# A helical minibinder for a Cellulosilyticum DUF3168 protein

A methionine on a short strand, with a loop on either side, is the landmark of this site on the DUF3168 domain-containing protein from Cellulosilyticum. The starting design, a 65-residue minibinder, lays its first helix across this strand and the target's N-terminal helix.

Target sequence: MVLVELITILRNDATLKTLLKATVTNTKIMPMPLLTDGIGYTFIPLTSDGVKEQSQFELTVINTDLLRCYEIKEQLDELLITIGDTPLTNGILEVSQNGGGCWYDGDLKMFKLKANYTILSRRKLNG

Starting binder sequence: SQEARDDRALLALRIEDFLEMVRVYSDKLREKGDKVSDSARRQMAEDIQQSRDKVIAQARKVAAQ

Predicted structure:
Amino acid sequence: MVLVELITILRNDATLKTLLKATVTNTKIMPMPLLTDGIGYTFIPLTSDGVKEQSQFELTVINTDLLRCYEIKEQLDELLITIGDTPLTNGILEVSQNGGGCWYDGDLKMFKLKANYTILSRRKLNG
Amino acid sequence: SQEARDDRALLALRIEDFLEMVRVYSDKLREKGDKVSDSARRQMAEDIQQSRDKVIAQARKVAAQ
């Protein structure tokens, strides 16, 4: 499952855990909407052409410190964006950045930095 | 099958997310107390319910395998 693989990559990374101040009981990585510091995720399947599937993996970095938001974003790019022909996993062929933005949420009193990724994955054949 | 294994893996993720959300939001409510607005409290309850519903829906899909 592409989503499970992506979340496993993020939750297992030591640098990302340090930047998020993650603990064994609070991974800091949860589905959107998210009302606390961490990373909120949304996974949107888009297209399938019978061989490959395309999805959006949208991450929202939430933190009181804007610099920390960008540090986390840099680590996300390092973990996810593929270079050349090297796949991210056996089933995840290509990951590229597709937009984003940063703003301040006045109600939450935290910065939000959205990092959007396009995921190209191998279509799974059941059987 | 691979589909059945994938469905079980997603169920595990849904359960982990739900349990973590309950834990994290409960801790936030305890820490902040009266400083949490009624709107935020309502949103937290809705988020927990939505997460629970995702677990139930996925569990039904796994059970149908």

All structures and binding effects here are computed estimates, which only experiment could confirm.

The landmark is target Met30. On one side, binder Glu20 and Arg23 meet the target loop running from Thr25 to Lys28. On the other, binder Tyr25, Lys28 and Gln43 reach target Leu35. Binder Leu13 rests against the target's N-terminal helix, while nearby binder Glu16 and Asp17 form salt bridges with target Arg11. Each mutant is built from, and compared with, the baseline, meaning the best design up to that point.

## The loops around target Met30

E20S+R23S makes a far poorer predicted binder. In the baseline, binder Glu20 lies against target Asn26, Thr27 and Met30, hydrogen bonding to Thr27 and to the backbone of Thr27 and Lys28. Binder Arg23 covers target Thr25 and bonds to its backbone. The mutant cannot be placed reliably on the target. Shortening both side chains may leave too little hold on this loop, though their separate effects are unresolved.

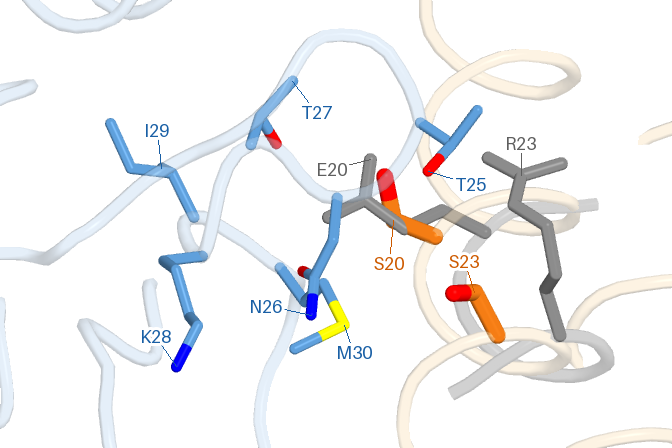
E20S+R23S beside target Thr25 through Met30, with old side chains in gray, new ones in orange and target residues in blue. The close-ups each come from a single predicted structure, whose polar contacts are dashed; the description keeps to bonds found in a majority of the models.

With A9T+Q43K, predicted binding is much weaker. Binder Ala9 originally sits against target Val4, and binder Gln43, on the second helix, against target Leu35. The mutant's position is too uncertain to read new contacts from. A branched threonine could crowd the first spot, and a charged lysine could suit the second poorly, but neither is tested alone.

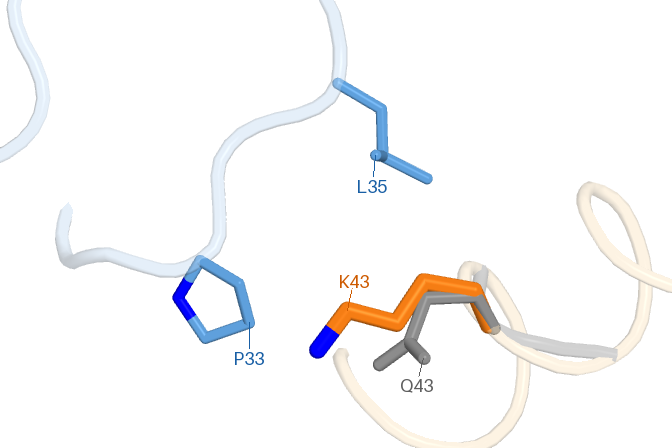
Q43K near target Pro33 and Leu35, with the mutant laid onto the earlier design's pose.

V24S is disfavored by the calculation. Valine at this first-helix position touches target Asn26 and Met30, whereas serine keeps only Met30. In this setting, the smaller side chain appears to give up nonpolar contact without finding a hydrogen-bond partner in return.

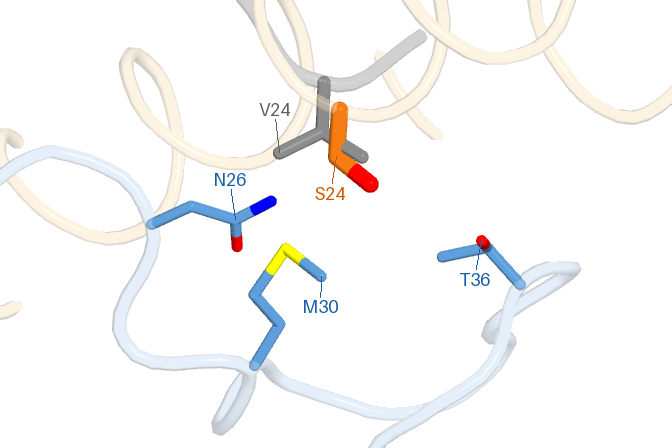
V24S with target Asn26, Met30 and Thr36.

Q50R is predicted to strengthen binding. The position lies on the binder's second helix at the edge of the interface, and glutamine and arginine alike only graze target Pro33. The added positive charge might act at longer range, but the contacts do not explain the gain. Arg50 joins the baseline.

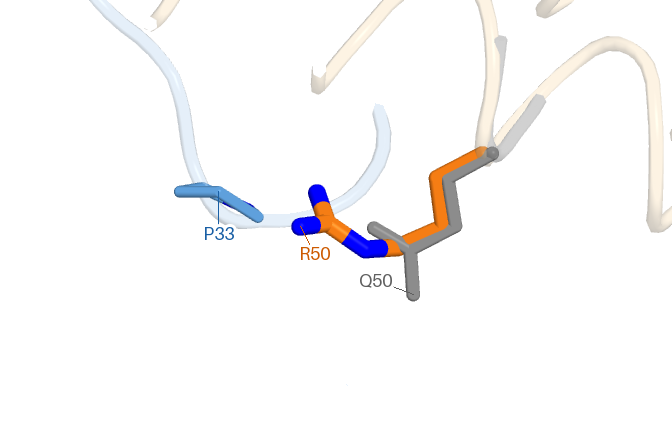
Q50R near target Pro33.

M21Y+K28S gives a poorer predicted binder. Binder Met21 only brushes target Met30, Pro31 and Pro33, while tyrosine settles against Met30 and Pro31 and hydrogen bonds to the backbone of both prolines. Meanwhile, replacing binder Lys28 with serine removes a bond to the target Leu35 backbone and leaves no lasting contact there. That loss may outweigh the tyrosine's new contacts, although the pair cannot establish this.

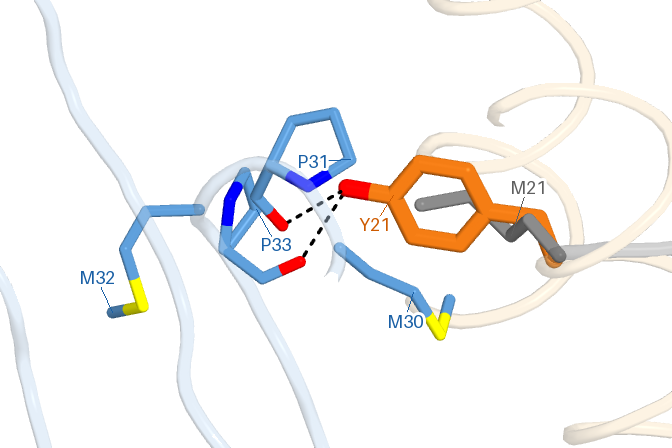
M21Y beside target Met30, Pro31, Met32 and Pro33.

## The target's N-terminal helix and the central strand

Predicted binding is much weaker with L13I. Binder Leu13 fits against target Leu3, Val4 and Ile7, and isoleucine reaches only Val4 and Ile7. Elsewhere, binder Asp17 stops resting against target Tyr41, and binder Val24 picks up target Thr36. Since isoleucine is just as hydrophobic, shape is the likely issue: branching close to the backbone may shift how the helix sits.

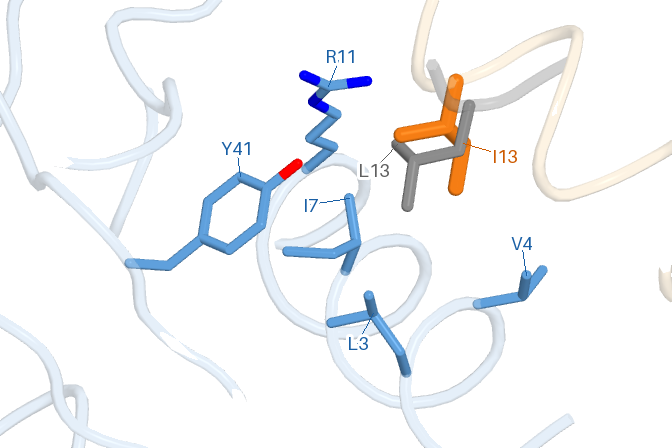
L13I among target Leu3, Val4, Ile7, Arg11 and Tyr41.

The calculation strongly disfavors V24E. In place of valine's contacts with target Asn26 and Met30, glutamate hydrogen bonds to Asn26 and Thr36 and lies against Met30 and Thr36. It also brings a negative charge close to target Asp37, and binder Arg23 loses its packing against target Thr25. Charge repulsion plausibly costs more than the new bonds return.

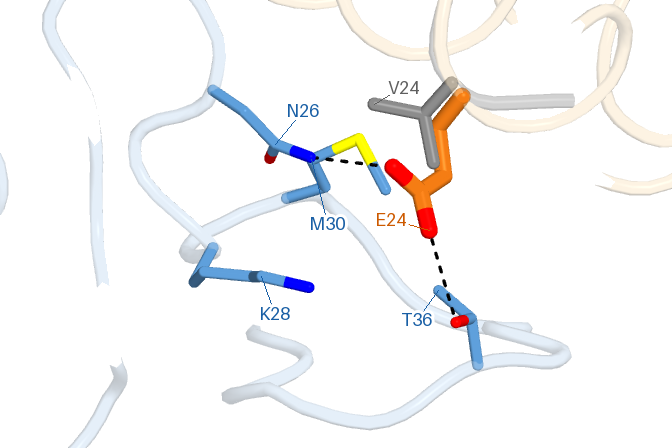
V24E with target Asn26, Lys28, Met30 and Thr36.

L10I is predicted to weaken binding. Near the start of the binder's first helix, both side chains lean on target Met1, so the contacts offer no explanation. Isoleucine's lower preference for helices is one possible cause.

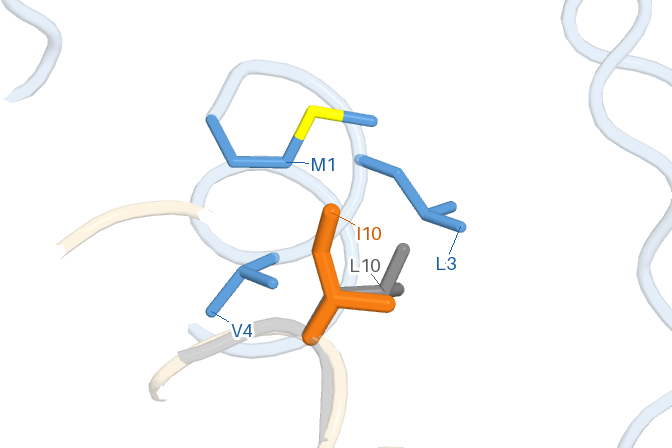
L10I near target Met1, Leu3 and Val4.

L13D yields a far poorer predicted binder. Leucine's fit against target Leu3, Val4 and Ile7 gives way to a model with no dependable binding position. Aspartate is short and charged, and would be costly to bury on this nonpolar patch. Together with L13I, this suggests that both hydrophobicity and shape matter here.

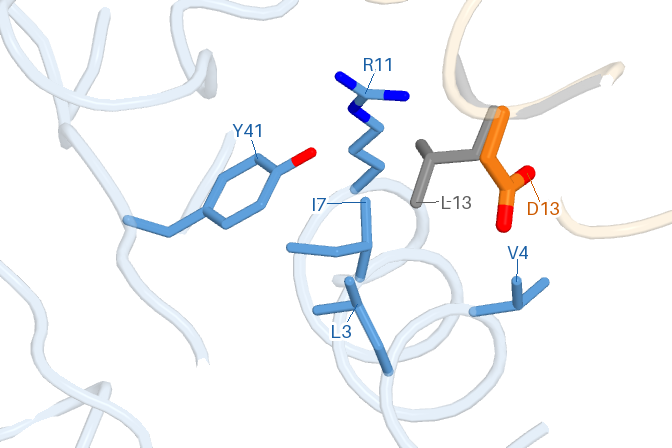
L13D among target Leu3, Val4, Ile7, Arg11 and Tyr41, with the mutant laid onto the earlier design's pose.

## The rim and the center of the interface

D6G+K28P is predicted to weaken binding greatly. Binder Asp6 rests on target Met1, bonds to its backbone and forms a salt bridge with target Lys124, while glycine keeps only a faint touch on Met1. Proline loses the bond from binder Lys28 to the target Leu35 backbone. Binder Met21 and Asp47 gain contact with target Met30 and Pro33, respectively, without making up the difference. Glycine and proline both tend to destabilize helices, so either could contribute.

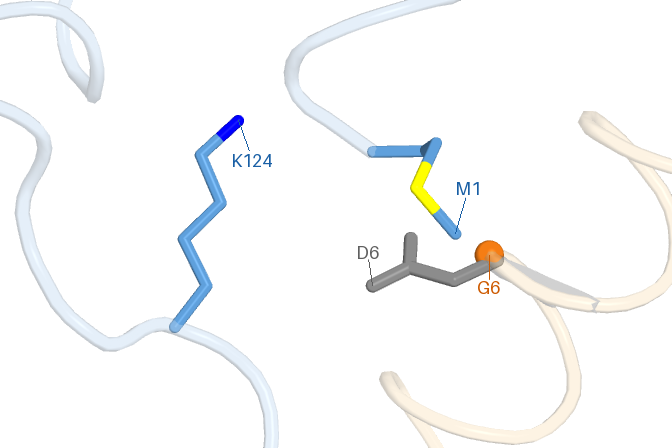
D6G near target Met1 and Lys124.

R50F is disfavored by the calculation. Arginine's glancing contact with target Pro33 disappears, and phenylalanine finds no steady partner. So small a contact change explains little, although both residues tried here without a positive charge rank below arginine.

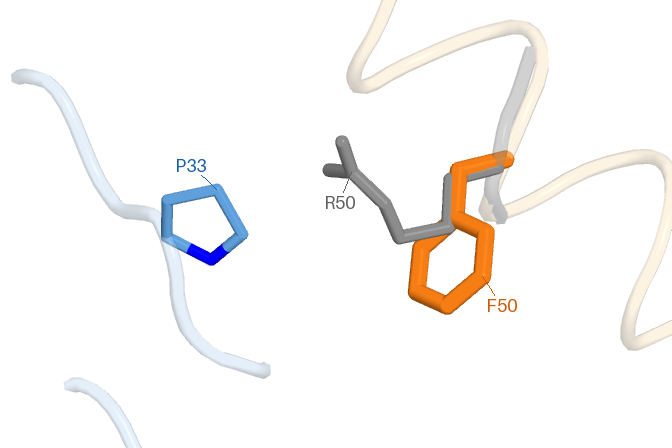
R50F near target Pro33.

For M21Y+A40I, predicted binding is far weaker. Binder Tyr21 again turns methionine's light touches into packing against target Met30 and Pro31, with backbone bonds to Pro31 and Pro33. On the second helix, binder Ala40 skims target Leu35, and isoleucine adds only marginal contact with target Asp107 and Leu108. Binder Glu20 also gains a salt bridge to target Arg11. These contacts do not account for the drop; the bulkier isoleucine may fit poorly, but it is not tested alone.

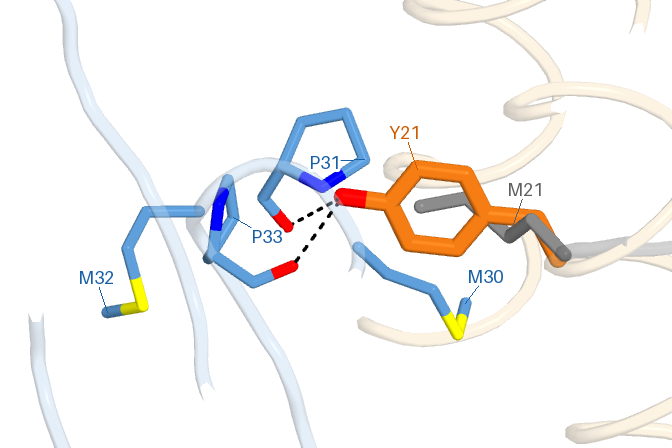
M21Y against the target segment from Met30 to Pro33.

E20Q+V24I is a much poorer predicted binder. Binder Gln20 keeps glutamate's contacts with target Asn26, Thr27 and Met30, but its backbone bonding moves from target Lys28 to Ile29. Binder Ile24 touches Asn26 and Met30 just as valine does, and binder Met21 gains packing against Met30. The contacts change too little to explain the size of the loss or to assign it to either mutation.

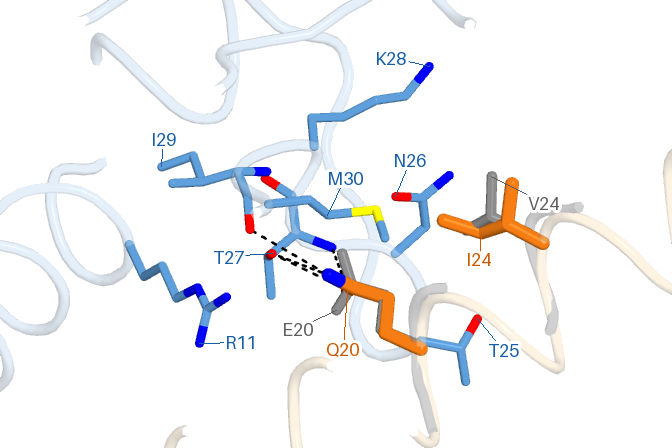
E20Q+V24I with target Arg11 and the segment from Thr25 to Met30.

M21Y+V24S is favored by the calculation. Where methionine only brushes the target, binder Tyr21 lies against Pro31 and bonds to the backbone of Pro31 and Pro33. Binder Ser24 keeps valine's contact with target Met30 and now hydrogen bonds to Asn26. Binder Tyr25 gains contact with target Thr36, and binder Met44 with target Leu35, although binder Lys28 loses its bond to the Leu35 backbone.

V24S is disfavored alone in the starting design, and M21Y is disfavored with its other partners, so the two may depend on each other. Perhaps the small serine lets the helix settle around the large tyrosine. Both enter the baseline, alongside Arg50.

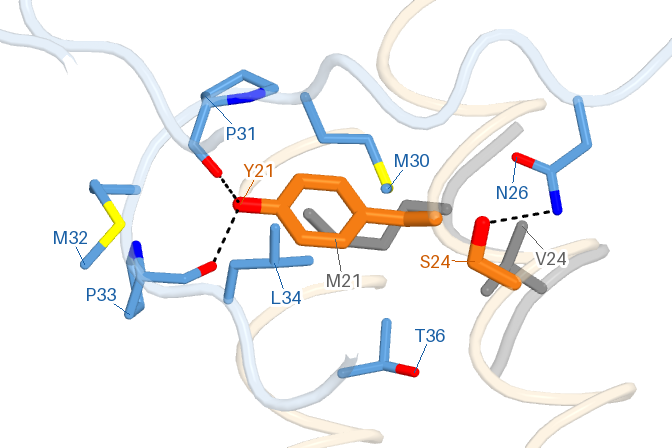
M21Y+V24S with target Asn26, Met30 through Leu34, and Thr36.

## The flanking loops and the nonpolar patch

D47N is predicted to weaken binding sharply. On the second helix, binder Asp47 only skirts target Pro33 and Leu35, while asparagine donates a hydrogen bond to the Pro33 backbone. However, binder Ser24 switches its bond from target Asn26 to Thr36, and binder Tyr25 loses its bond to the target Leu35 backbone. The new bond seems to come at the expense of a better arrangement along the first helix.

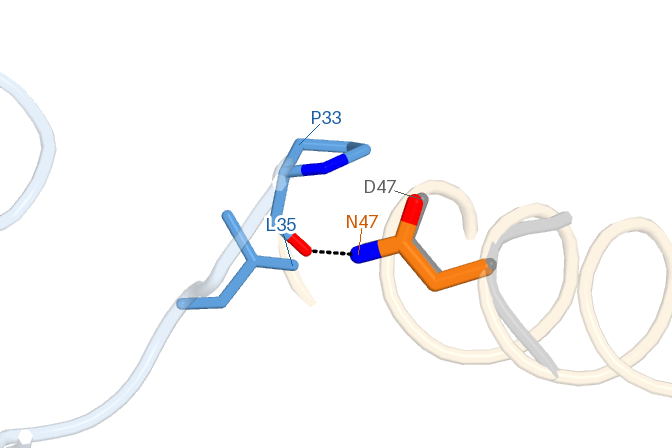
D47N near target Pro33 and Leu35.

With E20S, predicted binding is stronger. Serine gives up glutamate's packing against target Thr27 but still bonds to its side chain and backbone, and still touches target Asn26 and Met30. Binder Arg23 gains contact with target Asn26, while binder Leu13 loses target Val4. A small hydroxyl may supply these bonds without the cost of partly burying a charge. The contrast with E20S+R23S hints that Arg23 matters, though the baseline has also changed since then. Ser20 is carried forward.

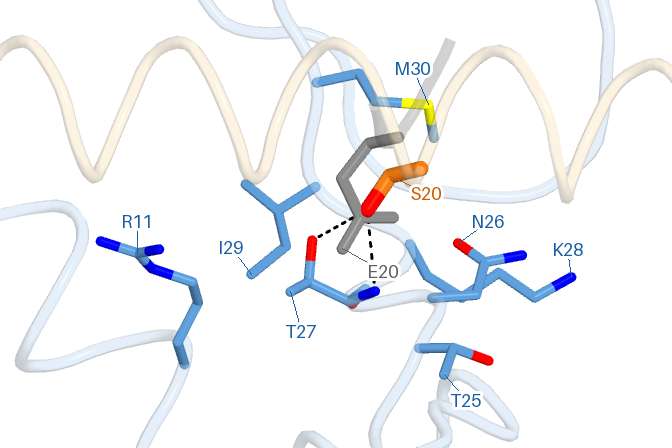
E20S beside target Arg11 and the segment from Thr25 to Met30.

L13Y+Y25L is heavily disfavored by the calculation. In the baseline, binder Leu13 meets target Leu3 and Ile7, while binder Tyr25 spreads over target Leu34, Leu35 and Thr36 and bonds to the Leu35 backbone. No trustworthy placement emerges for the mutant. Tyrosine may be too large at position 13, and leucine at 25 has no hydroxyl to offer, so either could be responsible.

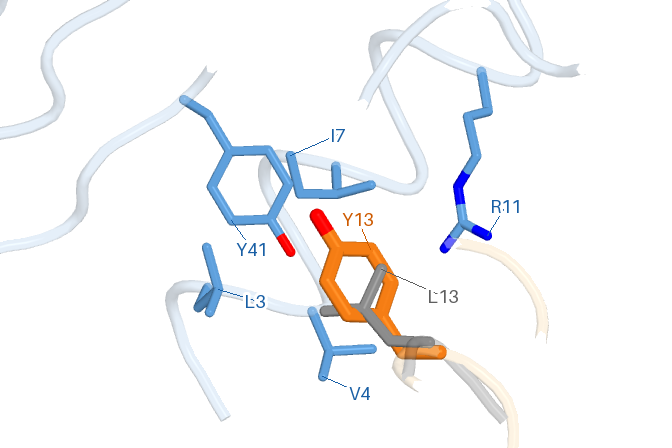
L13Y among target Leu3, Val4, Ile7, Arg11 and Tyr41, with the mutant laid onto the earlier design's pose.

## What the site asks of a binder

The best design carries E20S+M21Y+V24S+Q50R. It is a far better predicted binder than the starting design, and its interface is modelled with confidence.

Final binder sequence: SQEARDDRALLALRIEDFLSYVRSYSDKLREKGDKVSDSARRQMAEDIQRSRDKVIAQARKVAAQ

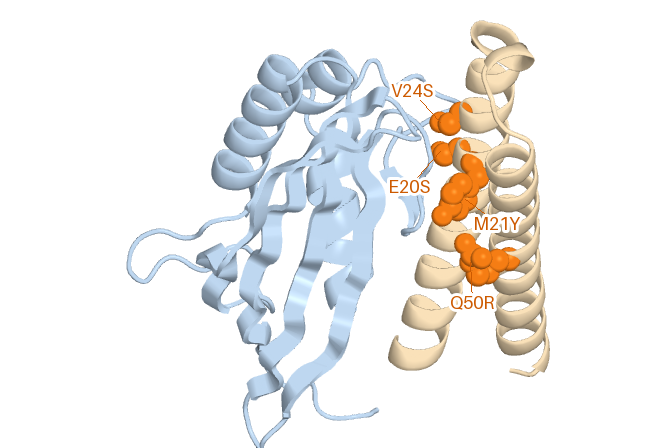
The final complex, with the target in pale blue, the binder in pale orange and the side chains that differ from the start as orange spheres.

The predictions favor a first helix that carries most of the interface. At the target's N-terminal end, they prefer leucine at binder position 10, against Met1, and especially at 13, against Leu3 and Ile7. Binder Glu16 pairs with target Arg11, and binder Asp17 bonds to target Tyr41, though neither is tested by mutation.

Around target Met30, the favored arrangement is a tyrosine between small hydroxyl side chains. Binder Ser20 bonds to target Thr27, Tyr21 to the backbone of target Pro31 and Pro33, and Ser24 to target Asn26. Tyr21 and Ser24 are best treated as a pair. Binder Arg23 and Tyr25 cover the flanking loops and appear worth keeping, although each is changed only alongside another mutation. On the second helix, Gln43 and Met44 rest against target Leu35, and the calculation prefers aspartate to asparagine at 47 and arginine at 50.

The predictions argue against isoleucine at binder positions 10 and 13, a charge on the nonpolar patch facing 13, and an acid at 24 near target Asp37. Glycine and proline in the first helix also warrant caution. An added hydrogen bond is not enough by itself: the favored designs keep Leu13 seated and Tyr25 bonded to the target's Leu35 backbone.